Engineer: Which surface of this bacterial DNA breaking-rejoining protein does our nanobody cover? Both chains are numbered sequentially, without an antibody scheme.

Target: MTRLFLSLVAALLAANTVLADDIRTERVRFHKGASSATVEGRIRGYESVDYLLGAREGQLMNVSMATDNRSNYFNVIAPGKTNEAMFIGSISGNQFEGTLPASGDYKIRVYLMRNAARRDEAAKYRLEMIVN

Starting nanobody: QVQLVETGGGSVQAGDSLTLSCAASERISSFAALGWYRQVPGKEREPVAALYVSSGFTNYADSVEGRFTISRDNAKNTMYLRMSSLKPEDTAVYYCAAASRPYSPGSETYWGQGTQVTVSS

The predicted pose of the binder on its target:
């Protein structure tokens, strides 16, 4: 019984630690007949959120973000990419428009730049996503 | 620490062309993206042009599309902004920028110190 209890506590603590350290992932869902969605969120420090948005090759995607922190940006990562973004907000700004190169789940990754993350800054943001 | 140094700014007349250069202290091929921003006094910096290193894709602000071209020379470790058909509203301090790869939380964007461009009517 003692070994099972310690294993359960360790598994719960490890699971909580892993969830706290991972990039949080949230699926974006459009209401039936809608082509847009809006998400409000908050991040702090090194936290980031991947918003998964299913789309098809050739569609036009628009993403914009309003934020209370000048170091808060988003990137757009095409399906199957890990080290490459098709849009980088810190270079191109917090507004993206593009024709999609592939079908699948796009990641809209919201984050804070390294200096702001290191200072444990927070950001509140509103993300608008449109796929036509 | 990455250093970016702009050169090529100056005063010109409307309709003229001007090319800005930005030399980097590290290999520009190792960044995810390269870009140019500009700032008019009293306003926030605004993006002007971006070049995505792996894809070669470029984009531009609507106000400069068709007139400005971003490019790079990996051997010289330098990026460029070719500005043609300049207008008085292009008057600003121009900053080059480079973004680190986005796969790590807390990614970094580096800016240069800026170079003044003044366009007289």
């Amino acid at each position: 019984m003692t070994r099972l209890f310690l294993s359960l506590v360790a598994a719960l603590l490890a699971a909580n630690t892993v969830l706290a350290d991972d990039i949080r992932t949230e699926r974006v869902r459009f209401h039936k007949g809608a082509s847009s969605a809006t998400v409000e969120g908050r991040i702090r420090g090194y936290e980031s959120v991947d918003y998964l948005l299913g789309a098809r090759e050739g569609q036009l995607m628009n993403v914009s973000m309003a934020t209370d922190n000048r170091s808060n940006y988003f990137n757009v990562i095409a399906p199957g990419k890990t080290n490459e973004a098709m849009f980088i907000g810190s270079i191109s700004g917090n507004q993206f428009e593009g024709t999609l190169p592939a079908s699948g789940d796009y990641k809209i990754r919201v984050y804070l730049m390294r200096n702001a993350a290191r200072r444990d800054e927070a950001a509140k943001y509103r993300l608008e996503m449109i796929v036509n | 620490q990455v250093q970016l140094v702009e050169t090529g700014g100056g005063s010109v007349q409307a309709g003229d062309s001007l090319t800005l250069s930005c030399a980097a202290s590290e290999r520009i091929s190792s960044f995810a993206a390269l870009g140019w921003y500009r700032q008019v006094p009293g306003k926030e910096r605004e993006p002007v042009a971006a070049l995505y290193v792996s894809s070669g894709f470029t984009n531009y602000a609507d106000s400069v599309e068709g007139r400005f071209t971003i490019s790079r020379d990996n051997a010289k470790n330098t990026m460029y902004l070719r500005m043609s058909s300049l207008k008085p509203e292009d008057t600003a301090v121009y900053y080059c920028a480079a973004a680190s790869r986005p796969y790590s939380p807390g990614s970094e964007t580096y800016w240069g110190q800026g170079t003044q461009v003044t366009v007289s009517s």

Analyst: Mainly a strand and short helix, from the target's Met86 to Ser92, plus its Arg114. The binder's Tyr52 lies along the strand, while its Ala33, Tyr37 and Ala99 gather around target Ile91. Every structure and binding verdict here is computed, not measured.

Engineer: If the P102S mutant were made, in CDR3, would it lose grip on the target?

Analyst: No, its predicted grip tightens, and it becomes the template, the design we build on. Proline only brushes the target's Asn75, Asn83 and Ala85, and serine makes no lasting contact. The contacts don't explain the gain, though removing the ring may let the loop relax.

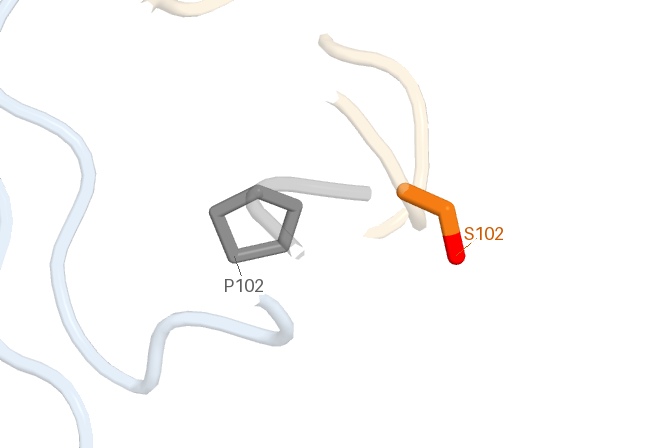
P102S with the old binder laid onto the new pose, old side chain gray and new orange; target residues, blue in close-ups, are too distant to draw. Only one of the repeated predictions is pictured each time, with dashes for its possible hydrogen bonds; the text goes by what most predictions agree on, which may be fewer bonds.

Engineer: Relative to the template, is Y103P, next door, a tighter or looser binder?

Analyst: Neither; predicted affinity is about the same, so tyrosine stays. It grazes the target around Asn83 and Ile88, whereas proline makes a backbone hydrogen bond to target Arg109, with no net benefit.

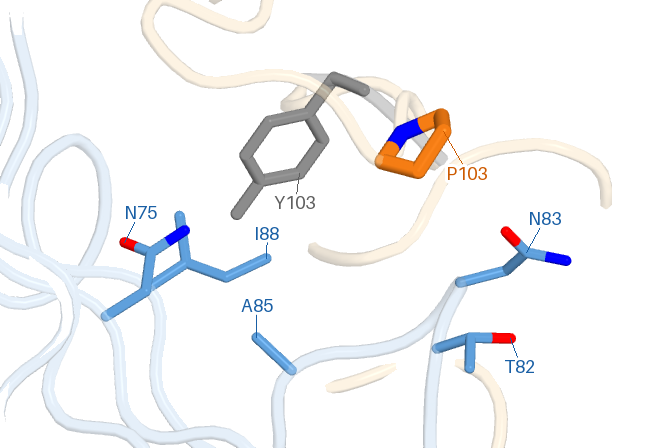
Y103P with target Asn75, Asn83, Ala85 and Ile88.

Engineer: How would you classify R101Y, also in CDR3?

Analyst: Detrimental in the prediction, so arginine stays. It has no stable contact, while tyrosine rests against target Glu84. Losing a positive charge near that acid could outweigh the added packing.

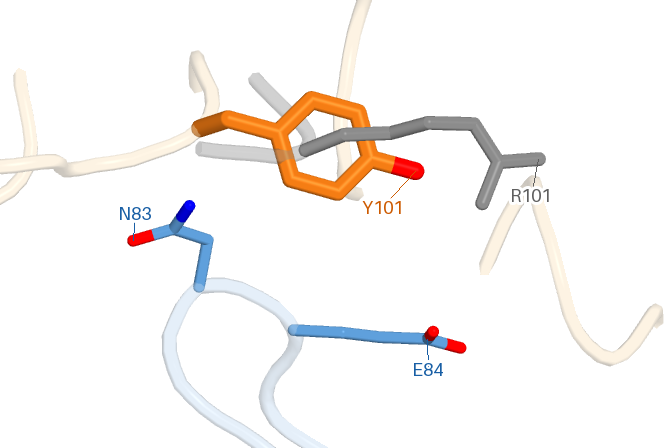
R101Y with target Asn83 and Glu84.

Engineer: Which direction does binding move with A33V, in CDR1?

Analyst: Sharply downward in the model, and we keep alanine. Its methyl sits against target Ile91, and with valine no reliable pose emerges. The space probably cannot take a branched side chain.

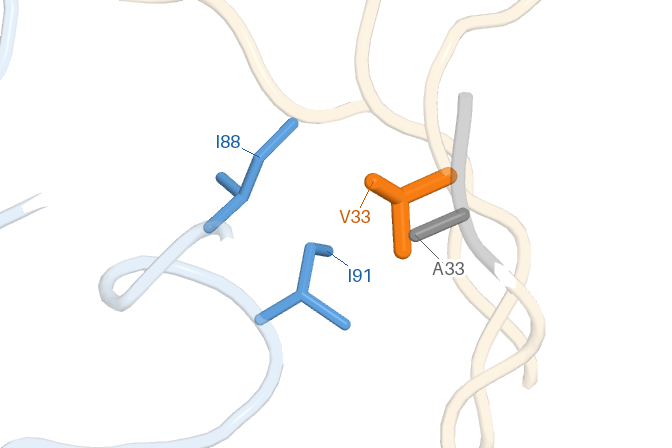
A33V with target Ile88 and Ile91.

Engineer: Does N59H, in CDR2, improve binding?

Analyst: No, predicted binding worsens, so asparagine remains. It lightly touches the target's Phe87 and Ser92, and histidine holds no contact. The smaller amide may suit this edge better.

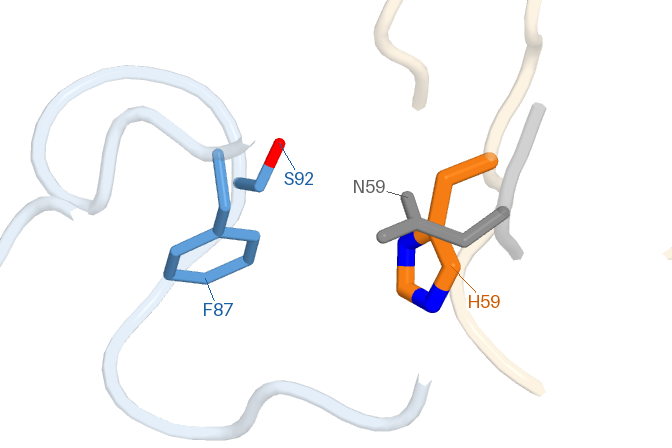
N59H with target Phe87 and Ser92.

Engineer: Is L34S, in CDR1, deleterious?

Analyst: Yes, it is predicted to be, and leucine stays. Both residues only skim target Ile91, so contacts offer no explanation. Leucine may support the nanobody's own core.

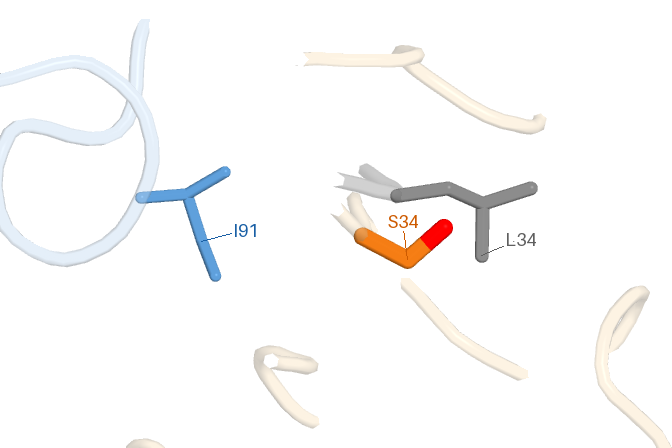
L34S with target Ile91.

Engineer: Would S107Y, in CDR3, loosen the grip?

Analyst: No, the modelled grip tightens, making this the template. Serine just grazes the target's Ser90, Tyr111 and Met113. Tyrosine lies against target Ala85 and Ile88 and hydrogen-bonds to the backbone of Asn83 and Ala85. Its ring and hydroxyl seem to suit a greasy patch bordered by exposed backbone.

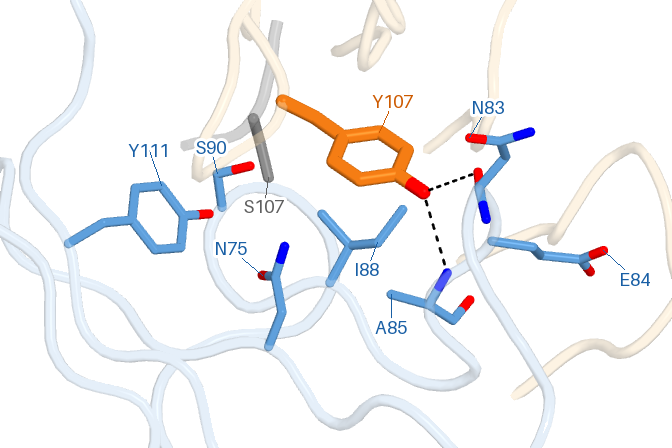
S107Y with target Asn83, Ala85, Ile88 and Ser90.

Engineer: Is its neighbor E108P tighter or looser?

Analyst: Far looser by prediction, so glutamate stays. It packs against target Arg114 and forms a salt bridge with it, while the proline mutant has no trustworthy pose. Either the lost charge or a constrained backbone could be responsible.

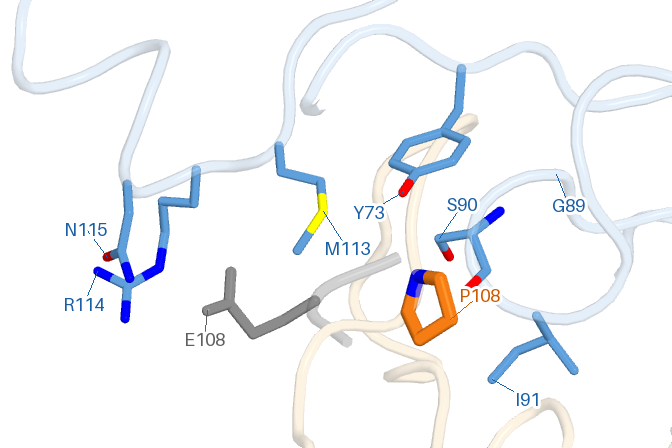
E108P with target Ser90, Met113 and Arg114.

Engineer: Is Y107L enhancing, neutral or detrimental?

Analyst: Detrimental, as computed, and tyrosine is kept. Leucine still meets target Ile88 but gives up the Ala85 packing and the backbone hydrogen bonds. Binder Tyr37 gains contact with target Ser90, yet hydrophobic bulk at 107 appears insufficient.

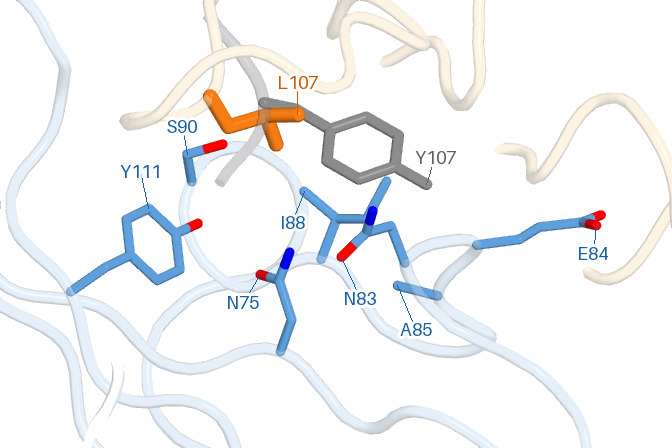
Y107L with target Asn83, Ala85 and Ile88.

Engineer: Where does binding go with A97V, at the base of CDR3?

Analyst: Upward in the prediction, and valine joins the template. Alanine hardly reaches target Ile91, whereas valine packs against it, plausibly filling a hydrophobic gap. Elsewhere, binder Asn59 gains a hydrogen bond to target Ser92, and binder Pro105 settles against target Tyr111.

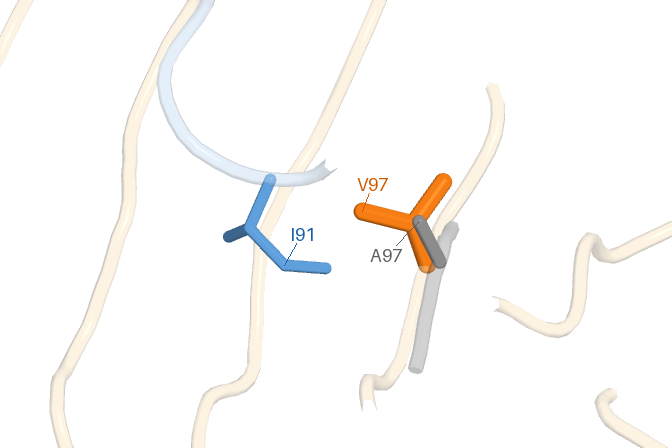
A97V with target Ile91.

Engineer: Does Y107H improve binding?

Analyst: No, it is expected to weaken it, so tyrosine stays. Histidine keeps target Ile88 and hydrogen-bonds to Asn75, but loses Ala85 and the backbone bonds, perhaps because it is shorter. Binder Asn59 also releases target Ser92, and binder Tyr103 releases target Tyr46 and Leu112.

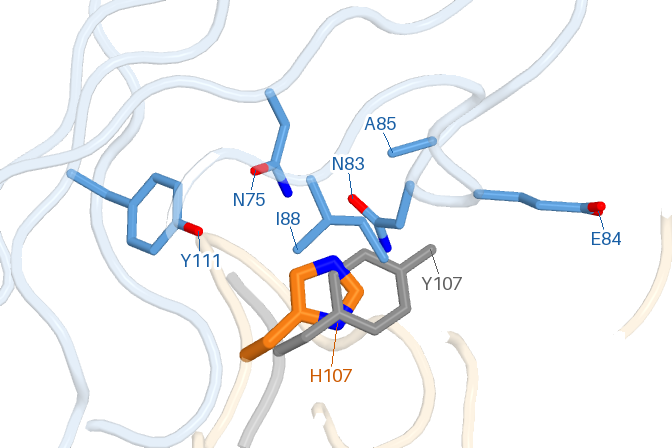
Y107H with target Asn75, Asn83, Ala85 and Ile88.

Engineer: Does A99S, in CDR3, harm binding?

Analyst: Yes, according to the model, and alanine remains. Both residues sit against the target's Ile88 and Ile91, where a hydroxyl is probably costly to bury. The binder also loses contacts with target Met86, Ser92 and Met113.

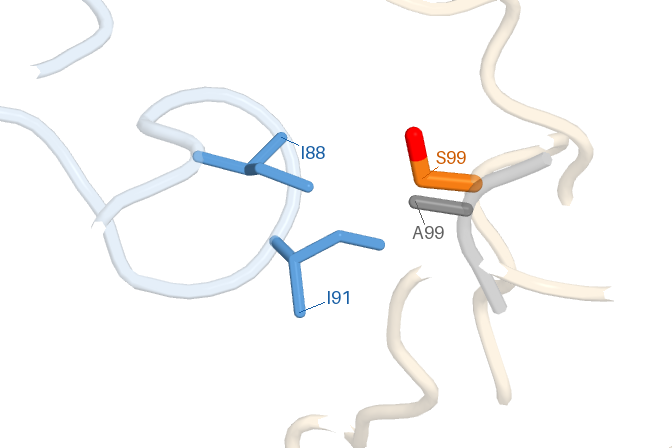
A99S with target Ile88 and Ile91.

Engineer: Would the G106F mutant, in CDR3, lose grip?

Analyst: No, its predicted hold strengthens, and it becomes the template. Glycine scarcely touches target Asn75 and Tyr111, while phenylalanine covers Ser48, Arg109 and Tyr111, a strand surface that seems to welcome a flat ring. Binder Pro105 trades its packing on target Ser48 and Arg109 for Asn83. Binder Tyr103 gains target Tyr111, and binder Glu44 stops packing against target Arg70.

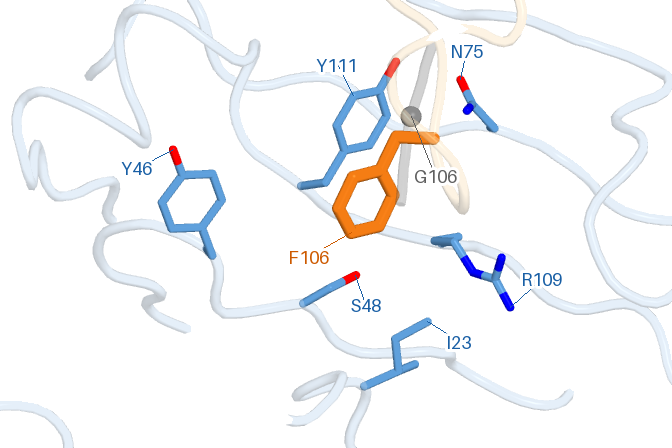
G106F with target Ser48, Arg109 and Tyr111.

Engineer: Is G35V, in CDR1, tighter or looser than the template?

Analyst: Much looser in the prediction, so glycine stays. Valine presses on target Ile91, which glycine only brushes, but the pose shifts. Binder Ala33 loses Ile91, and binder Tyr37 trades its hold on target Ser90 for a bond to the Ile91 backbone. New CDR2 contacts don't compensate. The side chain likely takes up room the helix needs.

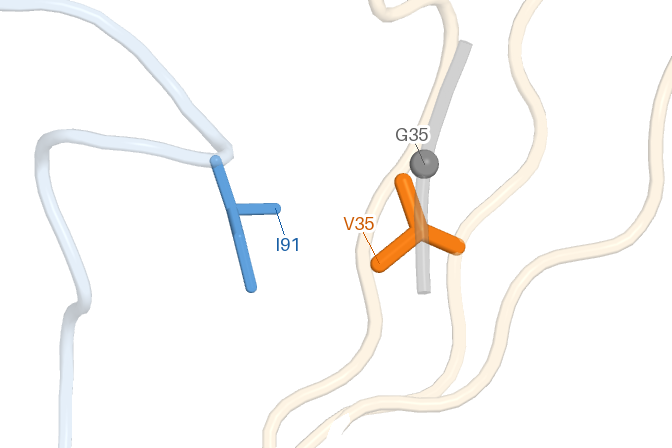
G35V with target Ile91.

Engineer: How would you classify E108Y?

Analyst: Neutral, as modelled, and we keep glutamate. Tyrosine replaces the salt bridge with packing against target Arg114, while binder Ser102 loses a backbone hydrogen bond to that arginine. The charge therefore looks replaceable, suggesting that proline's trouble here is its backbone constraint.

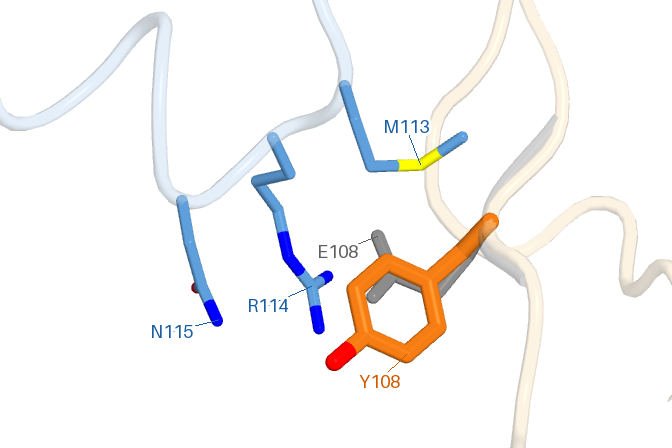
E108Y with target Met113, Arg114 and Asn115.

Engineer: Which way does F106S move binding?

Analyst: Downward, by prediction, so phenylalanine stays. Serine retains target Tyr111 but not Ser48 or Arg109. Binder Glu44 regains its packing on target Arg70, but binder Tyr52, Ser102 and Tyr103 each lose contacts. This supports the idea that the ring's breadth matters.

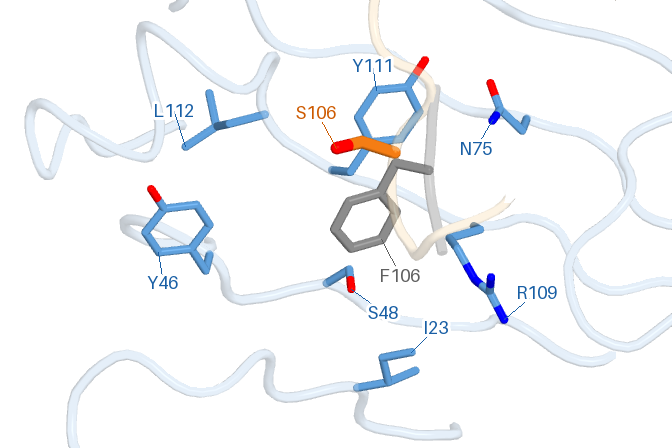
F106S with target Ser48, Arg109 and Tyr111.

Engineer: Which design comes out best overall?

Analyst: The one carrying A97V+P102S+G106F+S107Y. It is predicted to bind far better than the start, with a confidently modelled interface.

Final nanobody: QVQLVETGGGSVQAGDSLTLSCAASERISSFAALGWYRQVPGKEREPVAALYVSSGFTNYADSVEGRFTISRDNAKNTMYLRMSSLKPEDTAVYYCVAASRSYSPFYETYWGQGTQVTVSS

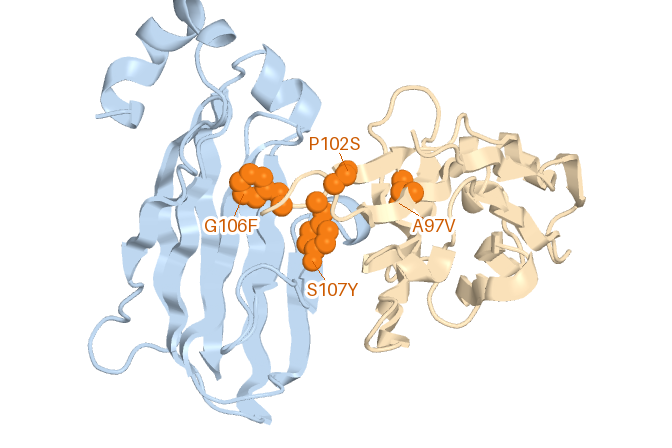
The final complex, target pale blue and binder pale orange, with changed side chains as orange spheres.

Engineer: What does this target want from a binder?

Analyst: The predictions favor a close hydrophobic fit around the target's Ile88 and Ile91, using binder Ala33 and Ala99, valine at 97 and glycine at 35. Binder Tyr37 and Tyr52, never varied here, add packing and hydrogen bonds along that stretch.

In CDR3, they favor phenylalanine at 106 over target Arg109 and Tyr111, and tyrosine at 107, which reaches both target Ile88 and the Ala85 backbone. Serine is preferred to proline at 102, and either glutamate or tyrosine at 108 can meet target Arg114.

They disfavor valine at 33 or 35, proline at 108, a hydroxyl at 99 and smaller side chains at 106 or 107. Binder Leu34, Asn59 and Arg101 also fare better than the replacements tried, despite little direct contact when tested.